Target, a plasmid stabilization protein from Acetobacteraceae: MKLQWSAKALSDLHDLTREFESPRTAARIIQRLVAVPDVLAEFPRMGVALADFAPREVRRFIVDDYEIRYELTDAVLIVTDIFHTRQDRETFH

Starting binder, a nanobody (VHH): QLQLVESGGGLVQAGGSMRLSCAASRNIVDYVMGWHRQAPGKQRELVAKIANDLPKYADSVKGRFTISRDNTKNTVYLQMNSLKVEDTAVYYCAATNYFTAEEYWGQGTQVTVSS

Backbone model:
């Protein structure tokens, strides 16, 4: 599938770069978040379906306590949001 | 580094079956695992690959071959059924990391299908 990033997702990614105290940790996590959508474009249903968005096919994939949310159309995977999960885990500030 | 060792190859009659195994030296959860093959005088080609539990196959093997993985054993399998002479090749296990795109390859195992 063709990979696209929404303006919201790019903004989310940019905002994450400013939330880490360690530049090395920030770089590693951002690299991983940026790399995974290429795999998702080849294997679009690797993420978990979010049924509440039906009939839109919206899915999520978790990387390092961050959710990558994306929507599938016939030919395009659109990364729509990236945000910290609400699980009780250490917050990067 | 990730090391991959293939096994299970050998000689088999056309119409027969064979199962290849690929043992990885460490956890494979975050990898796209795959099988490629190279026949004499030909370029290496993808046979099958799998991300999590989602397989993809080359058209020439669909319905005959099945890729699977067992993450608890760090092992990937290729079940080959209804083998044909044109399936004769060296079969290679491959792994690509989801996050770095780095590729790792095994040394290969020979599969020979006789008529």
């Amino acid at each position: 599938m063709k990979l696209q990033w929404s303006a919201k997702a790019l903004s989310d990614l940019h905002d994450l770069t400013r939330e880490f105290e360690s530049p090395r940790t920030a770089a590693r996590i951002i690299q991983r978040l940026v790399a995974v959508p290429d795999v998702l474009a080849e294997f679009p249903r690797m993420g978990v379906a979010l049924a509440d968005f039906a009939p839109r096919e919206v899915r999520r994939f978790i990387v390092d306590d961050y959710e990558i949310r994306y929507e599938l159309t016939d030919a395009v995977l659109i990364v729509t949001d990236i945000f910290h999960t609400r699980q009780d885990r250490e917050t990067f500030h | 580094q990730l090391q991959l060792v293939e096994s299970g190859g050998g000689l088999v009659q056309a119409g027969g079956s064979m199962r290849l195994s690929c043992a990885a030296s460490r956890n494979i959860v975050d990898y796209v695992m795959g099988w490629h093959r190279q026949a004499p005088g030909k370029q290496r080609e993808l046979v099958a690959k799998i991300a999590n539990d989602l397989p993809k196959y080359a058209d020439s093997v669909k319905g005959r071959f099945t890729i699977s993985r067992d993450n608890t054993k760090n092992t990937v399998y290729l079940q080959m059924n209804s083998l044909k002479v044109e399936d004769t090749a060296v079969y290679y296990c491959a792994a690509t990391n989801y996050f770095t795109a780095e590729e790792y390859w095994g040394q290969g195992t020979q599969v020979t299908v006789s008529s």

The site on the target is largely hydrophobic. It includes the helical residues Arg32, Val36, Val39 and Glu42, the loop residues Phe43, Arg45 and Met46, and the strand residues Phe61 and Val63. The nanobody meets Phe43 with CDR1, covers Glu42 and the loop with CDR2, and extends CDR3 over the valines. Numbering is sequential along each chain and follows no antibody scheme. All structures and binding outcomes described here are computational predictions, not measurements.

The first variant, F99E in CDR3, is predicted to be strongly deleterious. In the starting design, Phe99 rests against target Arg32, Val36 and Val63, whereas the glutamate variant cannot be placed reliably on the target. Losing the ring and bringing a charge next to two valines probably outweighs any attraction to Arg32.

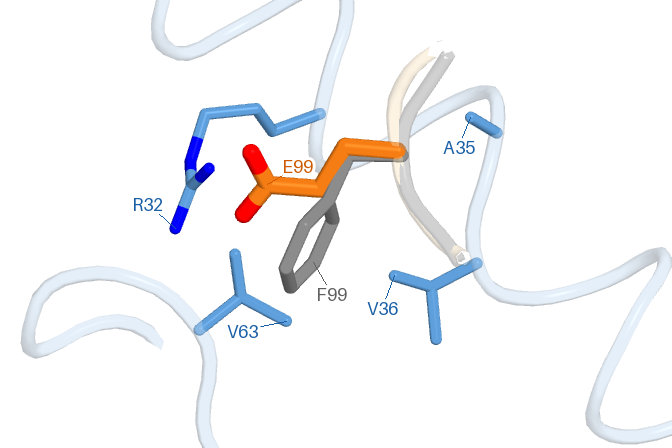
F99E overlaid on the earlier pose, with the old side chain in gray, the new one in orange and target Arg32, Ala35, Val36 and Val63 in blue. Here and below, any dashes link polar atoms that lie close in one sampled model; only those that persist from model to model count as bonds in the text.

Y98L, at the adjacent CDR3 position, is expected to help. Leucine touches target Val39 and Met46, as tyrosine does, and a smaller side chain with no hydroxyl may fit this nonpolar pair more comfortably. This variant becomes the current lead.

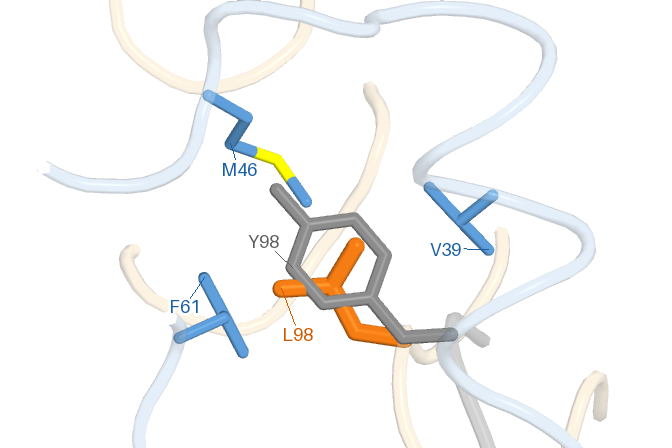
Y98L with target Val39, Met46 and Phe61.

K56I in CDR2 is predicted to be neutral. Lys56 donates a hydrogen bond to the backbone of target Glu42 and lies against Phe43, while isoleucine keeps only the Phe43 contact. Hydrophobic packing may make up for the missing bond. The current lead retains lysine.

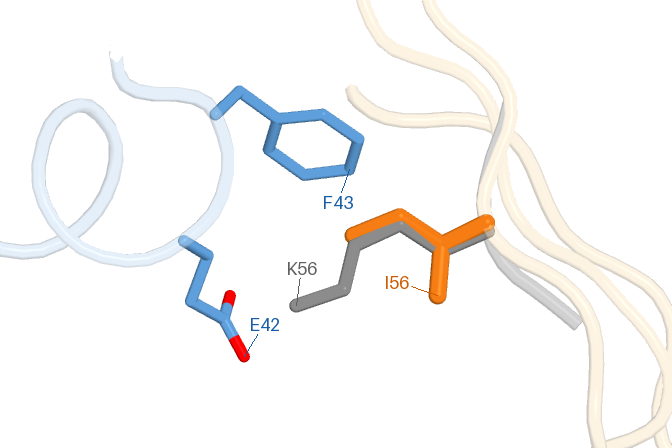
K56I beside target Glu42 and Phe43.

For L98G together with F99Y, the predicted effect is strongly negative. In the current lead, Leu98 covers target Val39 and Met46, and Phe99 covers Arg32, Val36 and Val63. The variant has no dependable binding geometry. Glycine removes a side chain and loosens CDR3, and tyrosine brings a hydroxyl to a mostly nonpolar patch, so either could be responsible.

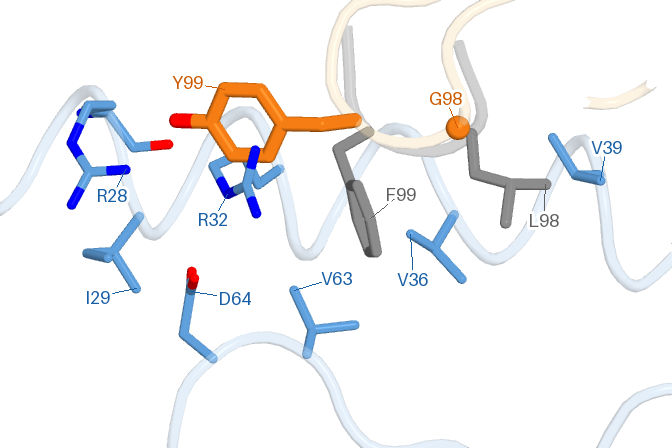
L98G and F99Y overlaid on the earlier pose, with target Arg28, Ile29, Arg32, Val36, Val39, Val63 and Asp64.

L54I in CDR2 is expected to hurt. Both isomers contact target Phe43, Arg45 and Met46, and binder Asn52 even gains a hydrogen bond to the Met46 backbone. The contacts therefore do not explain the decline, although branching closer to the backbone may suit this spot less well. Leu54 stays.

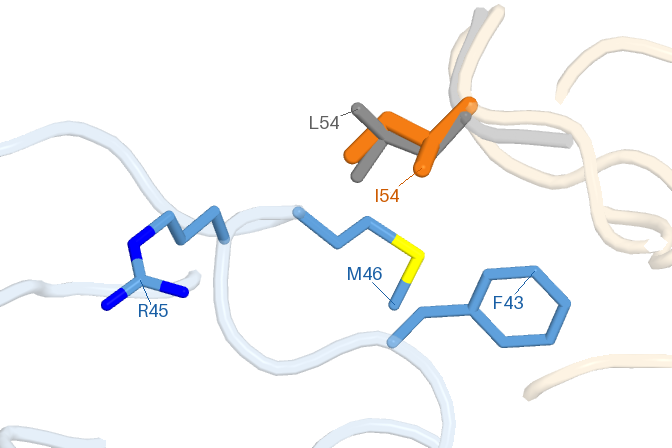
L54I against target Phe43, Arg45 and Met46.

In CDR1, V32L has a large negative predicted effect. Val32 sits against target Phe43, and with leucine the complex can no longer be modelled with confidence. Several CDR2 side chains surround the same ring, so there may be no room for a longer residue.

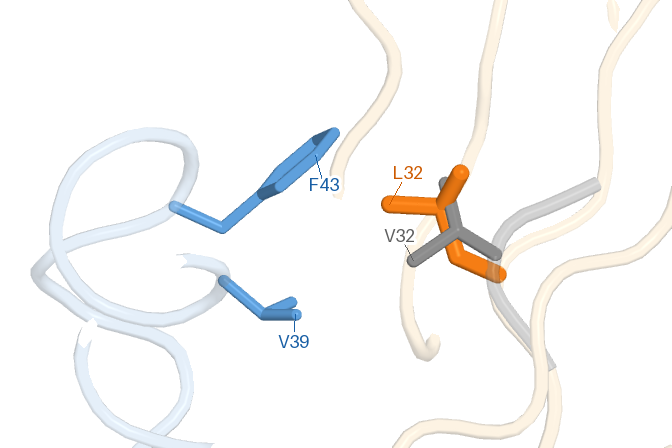
V32L with target Val39 and Phe43.

E103T in CDR3 is expected to make little difference. Neither glutamate nor threonine makes a consistent contact with the target, which probably explains why removing the charge is tolerated. The mutation is not carried forward.

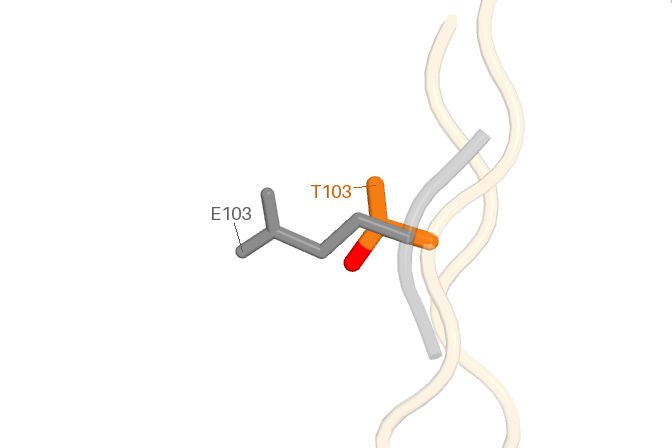
E103T, with no target residue near enough to be drawn.

N52Q in CDR2 is predicted to be beneficial. Glutamine preserves the contact that asparagine makes with target Met46, and the neighbouring binder residue Ala51 now reaches Met46 as well. The extra methylene may let the loop settle more closely around the methionine while keeping a polar amide. The current lead now carries Y98L and N52Q.

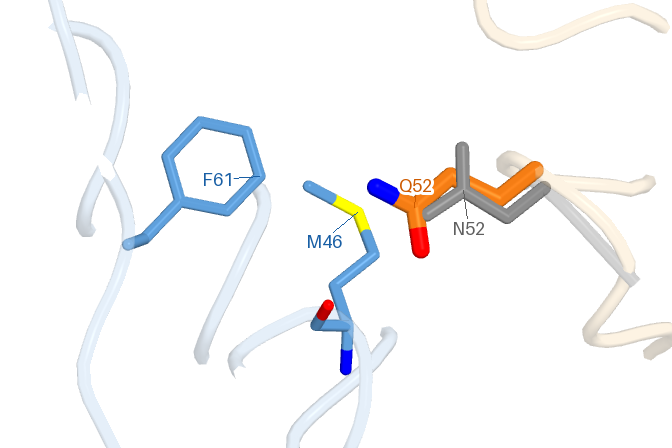
N52Q near target Met46 and Phe61.

K56T is expected to hurt badly. Lys56 bonds to the backbone of target Glu42 and touches Phe43, but the threonine variant finds no well-defined position on the target. Because isoleucine is tolerated here in an earlier background, loss of the hydrogen bond alone is an unlikely cause. Threonine may offer Phe43 too little nonpolar surface, which both lysine and isoleucine can supply.

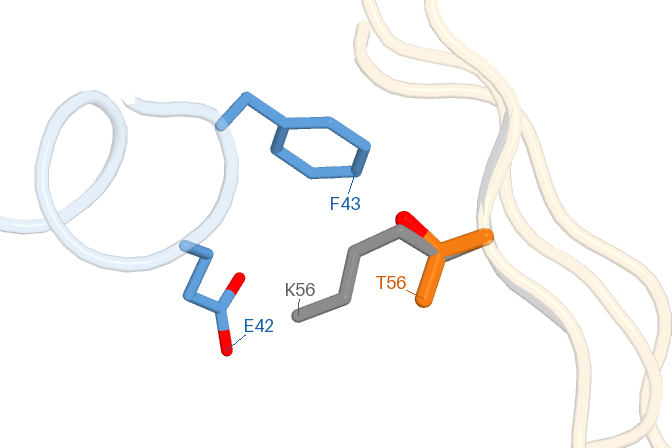
K56T overlaid on the earlier pose, with target Glu42 and Phe43.

The predicted effect of L54K is negative. Lysine still reaches target Arg45 and Met46 but loses the contact that leucine makes with Phe43. It also places a positive charge near Arg45, which may add to the cost of reduced packing. The current lead is unchanged.

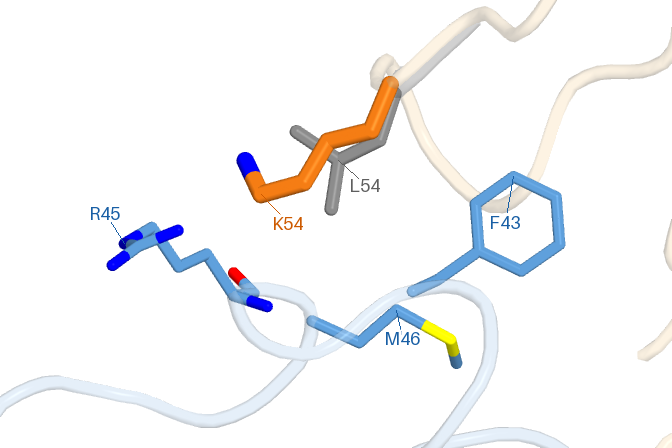
L54K beside target Phe43, Arg45 and Met46.

Combining L98Y with F99R is predicted to be highly deleterious. Tyr98 keeps the contacts with target Val39 and Met46 and adds Phe61. Arg99 forms a hydrogen bond to the backbone of target Ile62, but gives up the phenylalanine's packing against Arg32, Val36 and Val63. That trade is plausibly costly, although the variant also reverses the favorable Y98L mutation, so the loss cannot be assigned to one position.

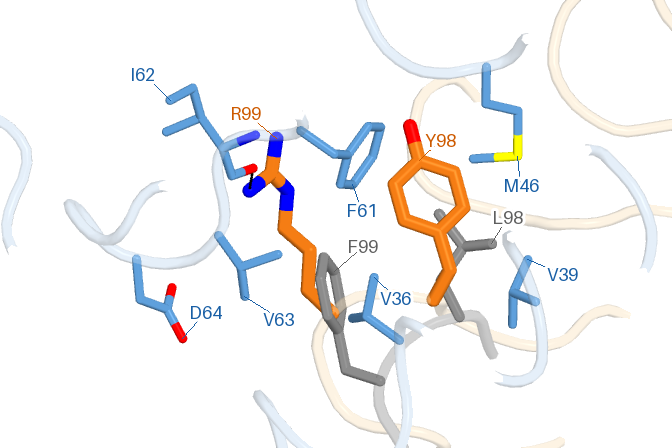
L98Y and F99R with target Val36, Val39, Met46, Phe61, Ile62, Val63 and Asp64.

A51W with Q52S, both in CDR2, is expected to hurt severely. In the current lead, Ala51 lies against target Phe43 and Met46, and Gln52 against Met46. The double mutant yields no trustworthy model of the complex. Tryptophan may crowd a space suited to a methyl group and serine may be too short to cover the methionine, but their effects are not separated.

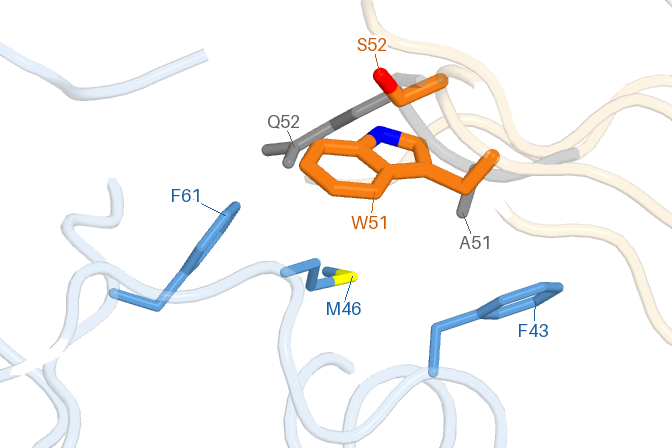
A51W and Q52S near target Phe43, Met46 and Phe61.

For L54P, the predicted effect is large and negative. Leu54 spans target Phe43, Arg45 and Met46, whereas proline leaves the placement of the nanobody uncertain. Proline has less reach, lacks a backbone NH and restricts the conformation of the chain, so it may distort CDR2 as well as remove packing.

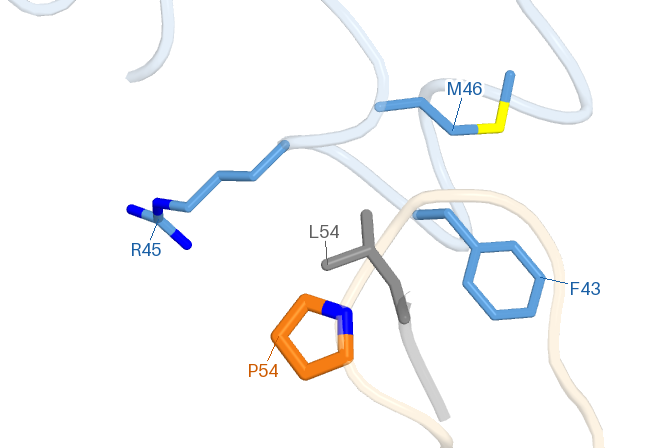
L54P overlaid on the earlier pose, with target Phe43, Arg45 and Met46.

K49V in CDR2 is predicted to be very deleterious. Lys49 forms a salt bridge with target Glu42 and also leans on Phe43. With valine, no convincing bound arrangement emerges. A short, uncharged side chain cannot pair with the glutamate and may also fall short of the ring.

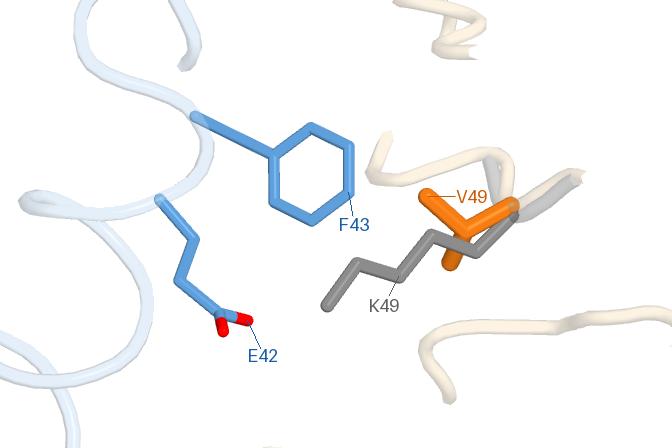
K49V overlaid on the earlier pose, with target Glu42 and Phe43.

Pairing V29I in CDR1 with L98I in CDR3 has a positive predicted effect. Binder position 29 makes no persistent target contact with either side chain. Ile98 keeps the leucine's contact with target Val39 but leaves Met46, and binder Phe99 gains a contact with target Phe61. A small shift in CDR3 may seat the ring better, though an indirect contribution from Ile29 cannot be excluded. Both mutations join the current lead.

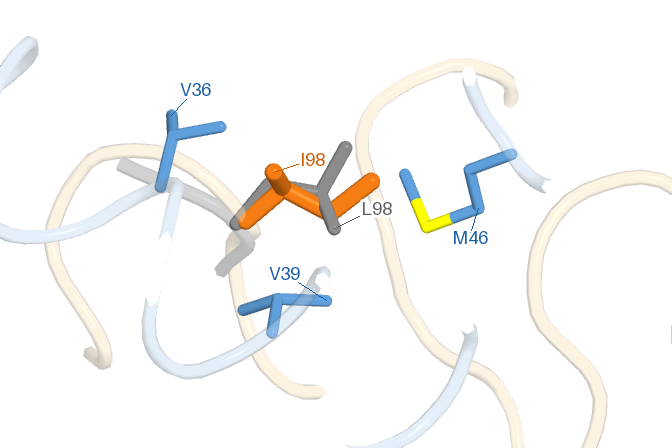
L98I with target Val36, Val39 and Met46.

A51W combined with F99Y is expected to hurt greatly. Trp51 touches target Phe43 and Met46, as alanine does, but binder Gln52 loses Met46 and binder Leu54 loses Phe43 and Arg45. Tyr99 retains target Arg32, Val36 and Val63 while losing Phe61. The pattern suggests that the bulky indole displaces part of CDR2, although either mutation may contribute to the decline.

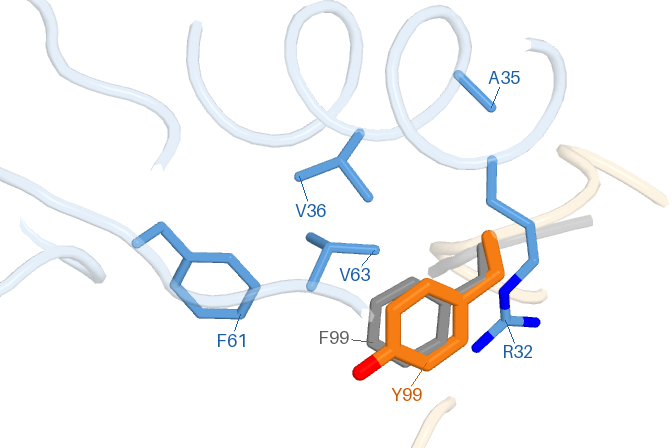
F99Y with target Arg32, Ala35, Val36, Phe61 and Val63.

A51T with F99Y is predicted to be strongly deleterious. In the current lead, Ala51 fits against target Phe43 and Met46, and Phe99 against Arg32, Val36, Phe61 and Val63. The variant's position is too uncertain for contacts to be assigned. Each mutation adds bulk and a hydroxyl at a largely nonpolar contact, which may be unfavorable, but neither is tested alone.

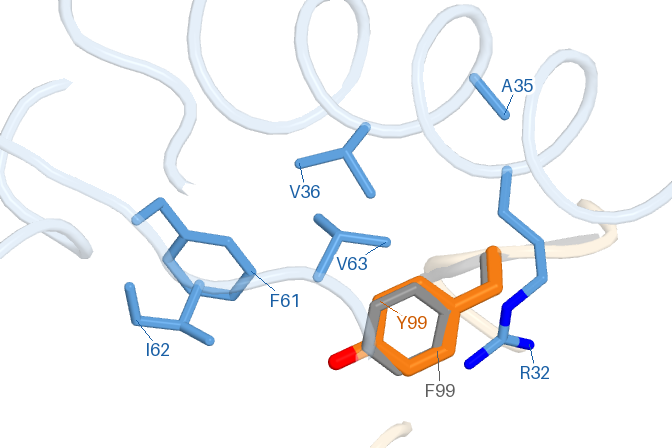
F99Y overlaid on the earlier pose, with target Arg32, Ala35, Val36, Phe61, Ile62 and Val63.

The best design overall is the V29I and L98I variant, which differs from the start by V29I, N52Q and Y98I. It is predicted to bind far better than the starting nanobody, and its interface is modelled with confidence. In this model, Gln52 both lies against target Met46 and forms a hydrogen bond to its backbone.

Final sequence: QLQLVESGGGLVQAGGSMRLSCAASRNIIDYVMGWHRQAPGKQRELVAKIAQDLPKYADSVKGRFTISRDNTKNTVYLQMNSLKVEDTAVYYCAATNIFTAEEYWGQGTQVTVSS

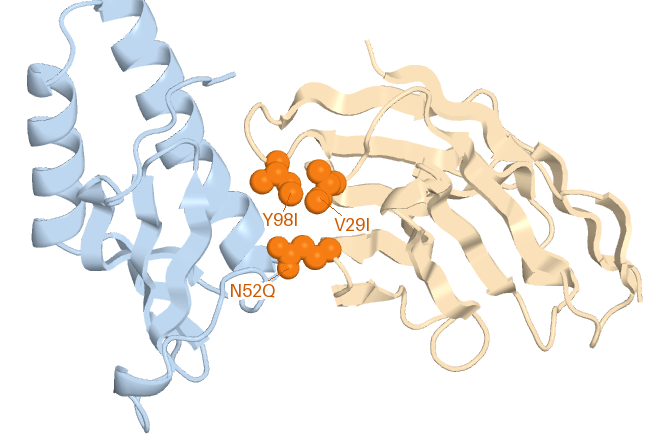
The whole final complex, with the target in pale blue, the binder in pale orange and the side chains that differ from the start as orange spheres.

The predictions favor a binder that covers two adjoining hydrophobic patches on this target with closely fitted side chains. On the patch formed by the helix and strand, they favor phenylalanine at binder position 99, against target Arg32, Val36, Phe61 and Val63. At position 98 they favor a medium-sized aliphatic residue against Val39, either leucine or, together with Ile29, isoleucine. Around target Phe43 and Met46, the preferred binder residues are the compact Val32 and Ala51, along with Gln52 and Leu54. Lys49 supplies the positive partner for target Glu42, and position 56 accepts lysine or isoleucine against Phe43. Position 103 lies outside the interface and tolerates threonine.

The predictions disfavor glutamate at 99, leucine at 32, valine at 49, threonine at 56, and isoleucine, lysine or proline at 54. Every variant that enlarges Ala51, removes the side chain at 98, or puts tyrosine or arginine at 99 also fares much worse, though these changes are tested only in pairs. Across the series, preserving snug nonpolar packing and the Glu42 salt bridge is expected to matter more than adding a hydrogen bond.